# Side-chain requirements of a nanobody against a ketosteroid isomerase-related protein

A surface that mixes nonpolar side chains with acidic and basic ones poses a twofold problem: a binder must displace water from the nonpolar groups without leaving buried polar groups unpaired. The site examined here, on a ketosteroid isomerase-related protein from Actinomycetota, spread such a mixture across helices, strands and loops.

Target sequence: MDAVEIVRRSYEAFARGDMDAVVADMHDNIEWQQAQGLPHGGTYHGLAEVRRNVFDPLDRDWWSEFSALPDEFLDAGAEVVVLGRYRGTARQTGKRLDVPFVHVWSLRAGKAWRFRQFLDTRGWVEALAPNR

Starting nanobody (VHH, 120 residues): EVQLLESGGGLVQPGGSLRLSCAASGFGKFGMLLSWVRQAPGKGPEWVSAIRWKDGSTDYADSVKGRFTISRDNSKNTLYLQMNSLRAEDTAVYYCAKNWERYTGEPLYRGQGTLVTVSS

Predicted starting complex, target first:
Amino acid sequence: MDAVEIVRRSYEAFARGDMDAVVADMHDNIEWQQAQGLPHGGTYHGLAEVRRNVFDPLDRDWWSEFSALPDEFLDAGAEVVVLGRYRGTARQTGKRLDVPFVHVWSLRAGKAWRFRQFLDTRGWVEALAPNR
Amino acid sequence: EVQLLESGGGLVQPGGSLRLSCAASGFGKFGMLLSWVRQAPGKGPEWVSAIRWKDGSTDYADSVKGRFTISRDNSKNTLYLQMNSLRAEDTAVYYCAKNWERYTGEPLYRGQGTLVTVSS
């Protein structure tokens, strides 16, 4: 199965809310880099940290509706680059999230060992910010 | 395979009631917000109501507040819309949808819809 299809399946699983399927093609020791401008920005190691610190807060704390919508998958050899948009509604403020992202996936032996996130972090942070 | 299947539509007189159902399958539990959206003939889609599956919190469009009630049955993976005090302007095809974006009007998933006609 080619690298783009492996990565595409993770986005399809995320869209339907199946988090076990999202991580099915990831190494247990994955390095997961969240954009520095986000509240949870930084690097996480292993699926347990990623679930606890990246995925769980998305649904639990921040967003009443949240989607990661891929537009384009670029095959870059050992990496797959995904261009897309985050869309959603902030739980506490009701404000809209609608920002572009780039995700860079590094694969080895058919599994992702590194994820790097780049996005318009201002739009994300502003959606979560309460009105004064 | 992800599926949403609406039922319960029909012809009803003004002031009457209907209960719509939506059978949902193939969805995981992460971020599950289900909505009712309607589309009257010749018009764009209009968000009606939503329920957050995990905690049951609900929200309604002003046009239906006090008349419509959204609910869910977790054991059957079924979404309901109880519609009371129906008016001619409620005539539309009703869809259940996941990840409805209020500002763009485009859901990530929706069913084929069920027609509700309110007329004398």

All structures, and all gains, losses and ties in binding, were computed rather than measured. Residues were numbered sequentially along each chain, not by an antibody scheme. Each variant was made from and compared with the best design up to that point, termed the parent sequence.

1. The variant carrying Arg52→Ile in CDR2 and Thr104→Glu in CDR3 was classified by prediction as affinity-reducing. The edits removed a positive charge and added a negative one. Neither the starting design nor the variant could be placed reliably on the target, so no contact explained the loss.

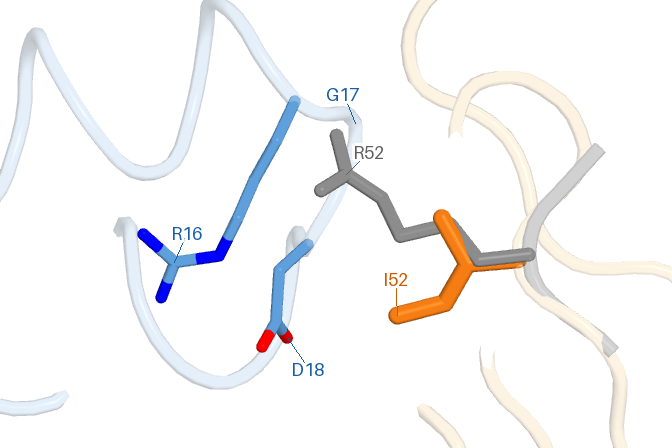
Arg52→Ile near target Arg16, Gly17 and Asp18, with the parent overlaid on the variant's pose (old side chain gray, new side chain orange, target residues blue). Throughout, dashed lines are the polar contacts of just the one model drawn; the text counts only contacts that most of the models share.

2. When Phe30→Ile was introduced in CDR1, the predicted verdict for binding was impairment. An aromatic ring gave way to a smaller, branched side chain, but the binding geometry remained uncertain and the cause could not be traced.

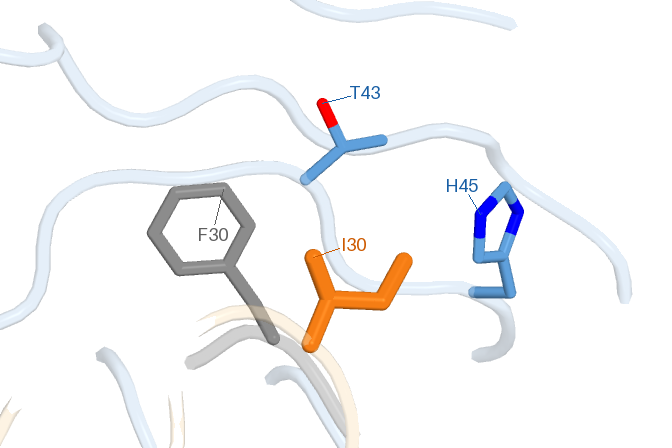
Phe30→Ile near target Thr43 and His45, with the parent overlaid on the variant's pose.

3. Binding was examined for the CDR3 pair Glu101→Gln and Tyr109→Glu, and the computed result was a loss relative to the parent sequence. Together the edits relocated a negative charge and removed a ring. Without a dependable model of either complex, their structural effects were unclear.

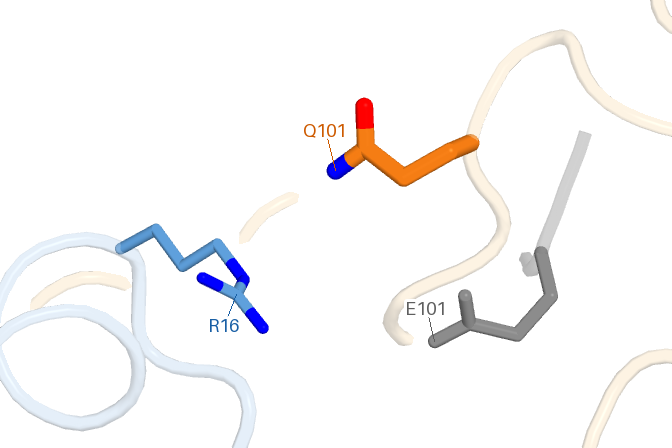
Glu101→Gln near target Arg16, with the parent overlaid on the variant's pose.

4. The predicted affinity of the Gly31→Leu variant, set against the parent sequence, came out far ahead. A well-defined complex emerged, in which this CDR1 leucine lay against target Phe14, Asp59 and Phe66 and its backbone hydrogen-bonded to Asp59. Leucine probably anchored the loop by filling a largely nonpolar space between helix and strand that glycine could not occupy. The edit was carried forward.

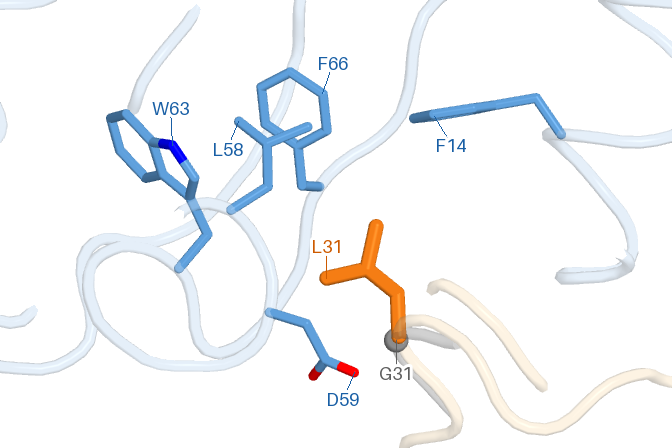
Gly31→Leu with target Phe14, Leu58, Asp59, Trp63 and Phe66.

5. Leu31→Lys, compared with the parent sequence, was predicted to bind far more weakly. Leucine had covered target Phe14 and Phe66, whereas the lysine variant had no reliable placement. Burying a charged amine beside those rings was presumably too costly, even with target Asp59 nearby.

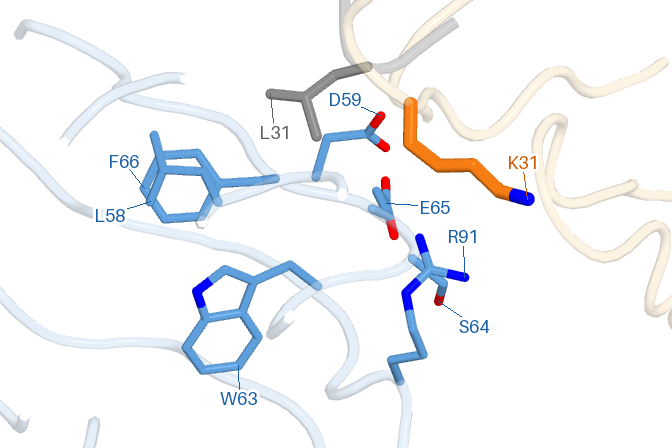
Leu31→Lys with target Leu58, Asp59, Trp63, Phe66 and neighbouring residues.

6. The Leu31→Val variant, built from the same parent sequence, was modelled as much the weaker binder. The well-defined complex was lost although the side chain remained nonpolar. Valine is shorter and branches nearer the backbone, so it may have failed to reach both target phenylalanines.

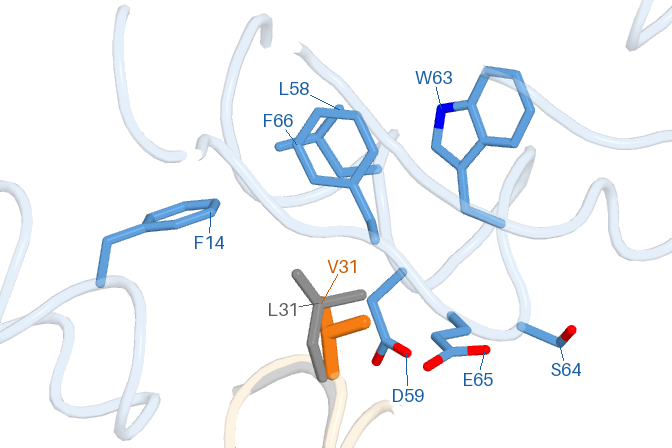
Leu31→Val with target Phe14, Leu58, Asp59, Phe66 and neighbouring residues.

7. The CDR1 variant Gly28→Met received a computed classification of strongly affinity-reducing. Gly28 had formed a main-chain hydrogen bond with the backbone of target Arg16, and with methionine the binding mode became uncertain. That close approach probably required the small size or conformational freedom of glycine.

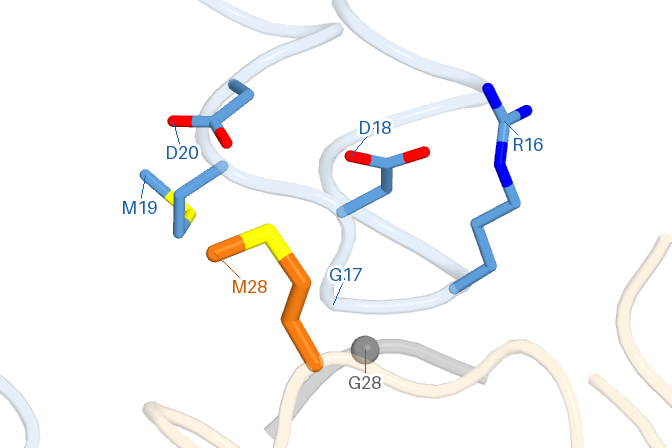
Gly28→Met with target Arg16 through Asp20.

8. With Tyr103→Arg introduced in CDR3, the predicted verdict was severely impaired binding. Tyrosine had rested against Arg96 on a target strand. Arginine kept that contact but brought two positive charges together, making repulsion the likely cause.

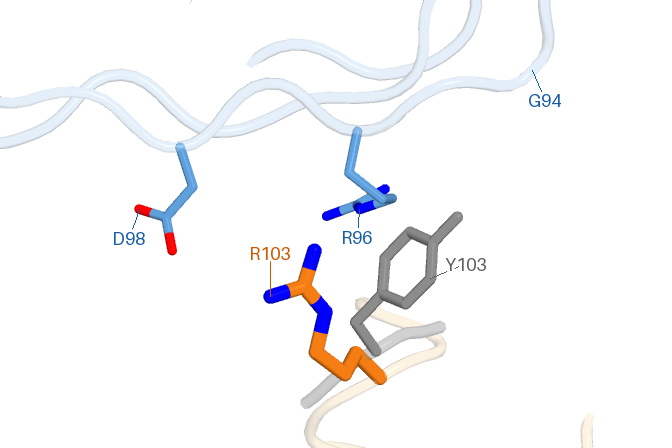
Tyr103→Arg with target Gly94, Arg96 and Asp98.

9. Binding was computed for the CDR1 pair Gly26→Gln and Phe30→Met, and the result was a large loss relative to the parent sequence. Gly26 had only grazed target Arg16. Phe30, by contrast, had nestled among target Phe14, Gly17, Met19, Phe55, Leu58 and Asp59, with a hydrogen bond between its backbone and that of Gly17. The variant could not be positioned with confidence. Loss of the ring from this mainly hydrophobic patch was the more plausible cause, although the edits were not separated.

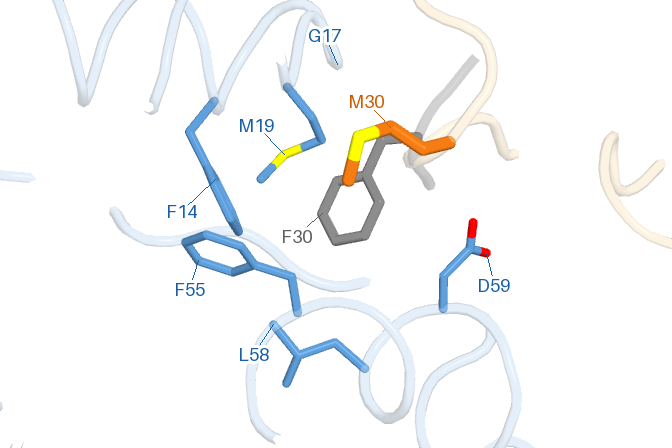
Phe30→Met with target Phe14, Gly17, Met19, Phe55, Leu58 and Asp59, the variant overlaid on the parent's pose.

10. The modelled affinity of the variant with Glu101→Gly and Leu108→Val, both in CDR3, came out far behind that of the parent sequence. Glu101 had formed a salt bridge with target Arg96, and Leu108 had contacted target Ala15. The variant gave no trustworthy complex. The missing charge, a more flexible loop and reduced packing could each have contributed.

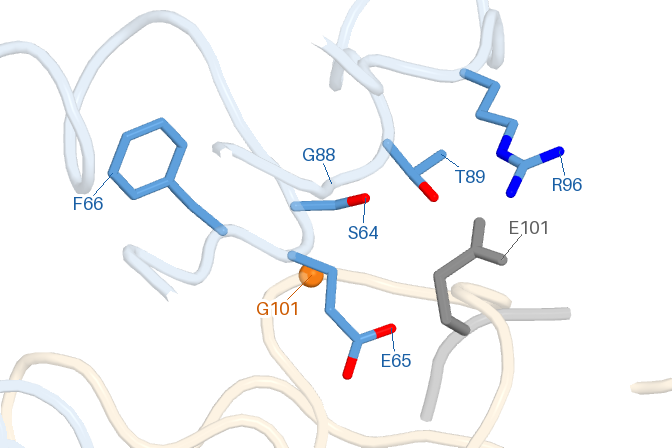
Glu101→Gly with target Glu65, Thr89, Arg96 and neighbouring residues, the variant overlaid on the parent's pose.

11. Arg52→Tyr, against the parent sequence, was far weaker in predicted binding. Arg52 had held target Asp59 through both a salt bridge and a hydrogen bond to its backbone, while also lying against the like-charged target Arg91. Tyrosine left the complex poorly defined. Pairing with Asp59, which a neutral ring cannot reproduce, apparently outweighed any repulsion from Arg91.

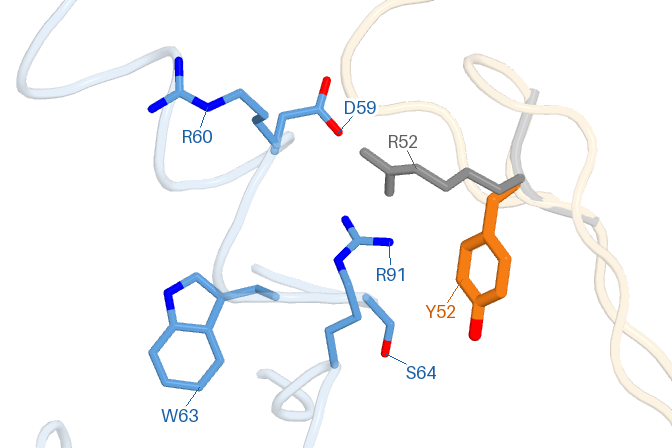
Arg52→Tyr with target Asp59, Arg60, Trp63, Ser64 and Arg91, the variant overlaid on the parent's pose.

12. The CDR1 variant Leu33→Thr was built from the parent sequence and was predicted to be the stronger binder. Leucine had made only glancing contact with target Ser64 and Glu65, whereas threonine hydrogen-bonded to the backbone of Ser64. A small hydroxyl-bearing side chain seemed better matched to this polar stretch of strand. The edit was retained.

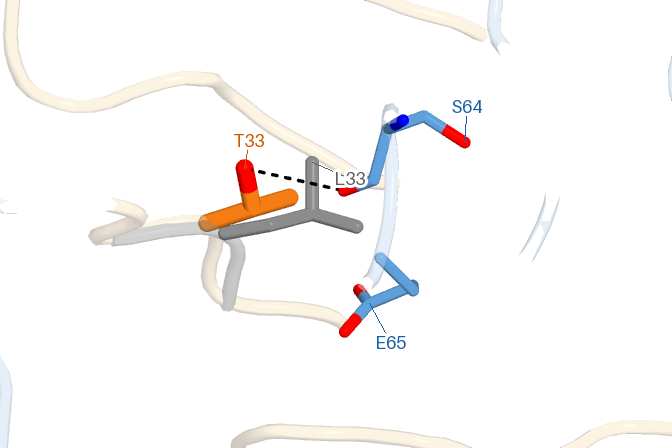
Leu33→Thr with target Ser64 and Glu65.

13. The variant combining Phe27→Leu in CDR1 with Arg52→Leu was classified by prediction as strongly affinity-reducing. Position 27 still lay against target Arg16, but Leu52 lost both links to target Asp59 and only brushed target Ser64 and Arg91. A new salt bridge from binder Asp55 to Arg91 did not compensate, nor did contact between binder Leu108 and target Ala15. In light of variant 11, the loss of arginine was the likelier cause, though Leu27 may have contributed.

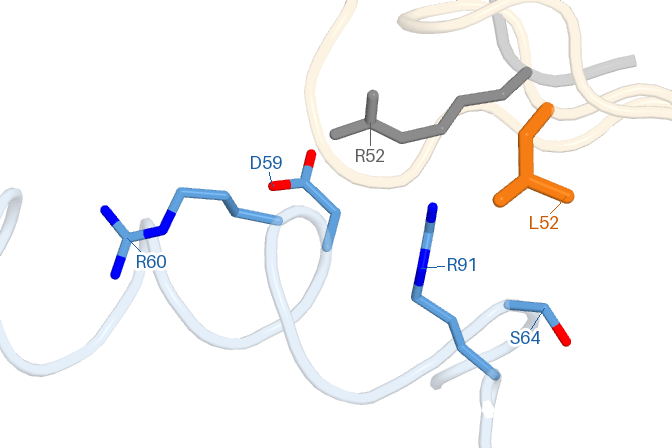
Arg52→Leu with target Asp59, Arg60, Ser64 and Arg91.

14. When Tyr103→Gly was introduced, the computed verdict for binding was impairment. Packing against target Arg96 dwindled to a marginal contact, suggesting that the ring was a useful partner for that side chain. The penalty was milder than for arginine in variant 8, consistent with repulsion costing more than an absent contact, although the parent sequences differed.

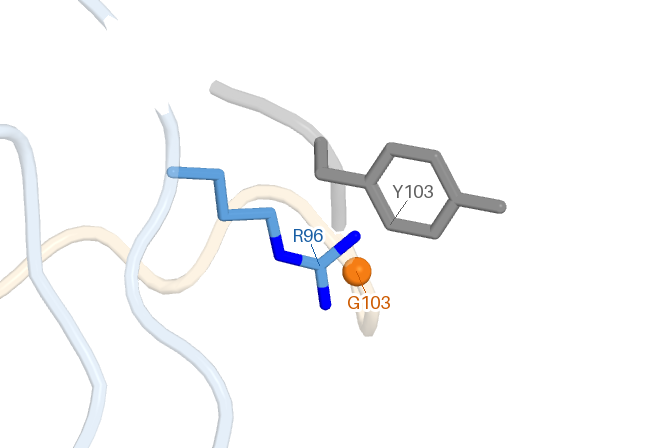
Tyr103→Gly with target Arg96.

15. The predicted affinity of the variant with Phe27→Trp and Glu101→Asp came out ahead of that of the parent sequence. Tryptophan kept the contact with target Arg16, and aspartate kept the salt bridge with target Arg96. Position 101 no longer touched target Arg87, and binder Tyr109 lost contact with target Ala15. The larger ring may have covered Arg16 better, but the contacts did not clearly explain the gain, and neither edit was tested alone. Both were carried forward.

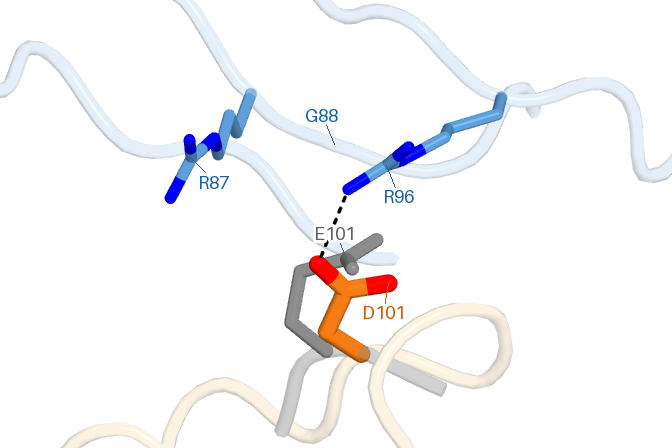
Glu101→Asp with target Arg87, Gly88 and Arg96.

16. Binding was examined for Gly28→Tyr together with Leu31→Ala, and the modelled result was a large loss relative to the parent sequence. Gly28 had bonded to the backbone of target Arg16, and Leu31 had sat against target Phe14, Leu58, Asp59 and Phe66. No reliable complex was obtained for the variant. Crowding at position 28 and underfilling at position 31 would both agree with the earlier single edits.

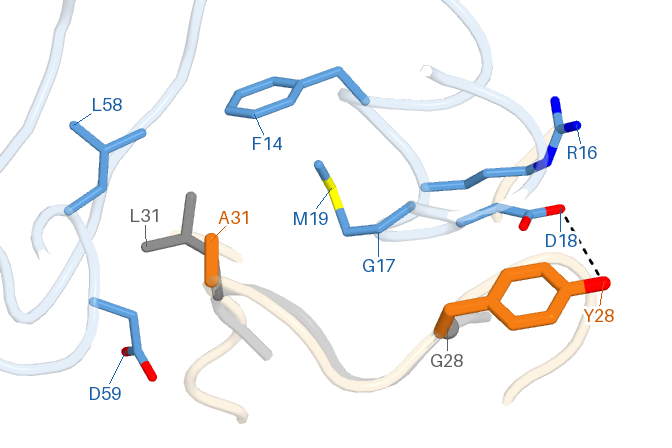
Leu31→Ala and Gly28→Tyr with target Phe14, Arg16 through Met19, Leu58 and Asp59.

17. Lys29→Asp in CDR1, compared with the parent sequence, was about equivalent in predicted binding. Both residues made the same main-chain hydrogen bond with the backbone of target Gly17. Charge reversal was probably tolerated because this contact did not involve the side chain. Lysine was kept.

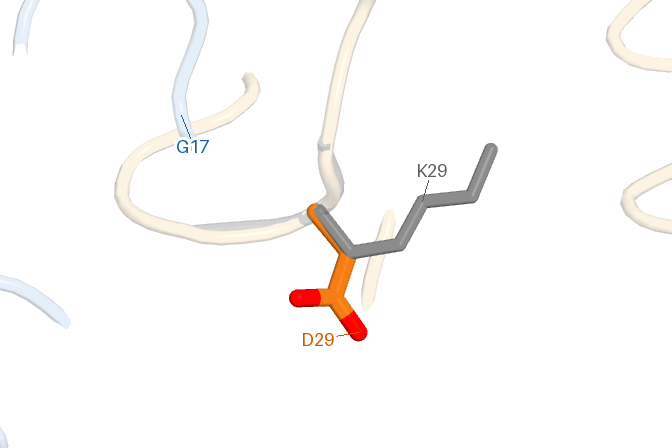
Lys29→Asp with target Gly17.

The best design overall was variant 15, which carried Phe27→Trp, Gly31→Leu, Leu33→Thr and Glu101→Asp. It had a confidently modelled interface and was predicted to bind far better than the starting design.

Final sequence: EVQLLESGGGLVQPGGSLRLSCAASGWGKFLMTLSWVRQAPGKGPEWVSAIRWKDGSTDYADSVKGRFTISRDNSKNTLYLQMNSLRAEDTAVYYCAKNWDRYTGEPLYRGQGTLVTVSS

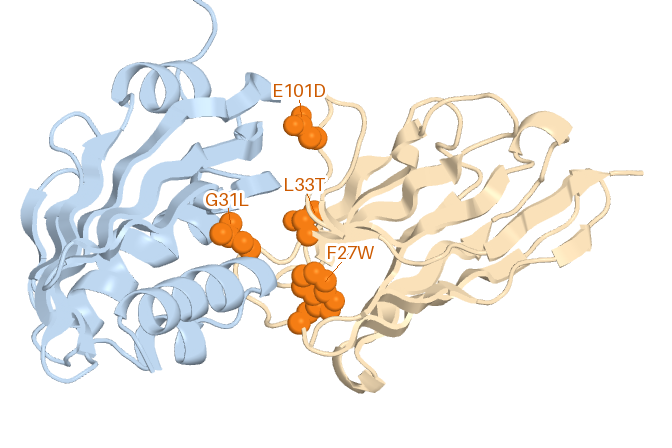
The whole final complex, with the target in pale blue, the binder in pale orange and the side chains that differ from the start as orange spheres.

The predictions favored an interface centred on CDR1, with an aromatic ring at binder position 30 and leucine at 31 covering the target patch formed by Phe14, Met19, Phe55, Leu58 and Phe66. Beside them, the backbone of binder residues 28 to 30 paired with that of target Arg16 and Gly17. Glycine was preferred at 28, whereas 29 accepted either charge. The best design also placed a large aromatic residue at 27 against target Arg16 and a small hydrogen-bond donor at 33 toward target Ser64.

Around this core, the predictions favored complementary partners for the target's charges: arginine at binder position 52 for target Asp59, and an acid at 101 with tyrosine at 103 for target Arg96. They disfavored a shorter or charged side chain at 31, bulk at 28, loss of the ring at 30, neutral replacements at 52, and either a positive charge or glycine at 103. Removing the acid at 101 also fared poorly, although it was tested only alongside other edits.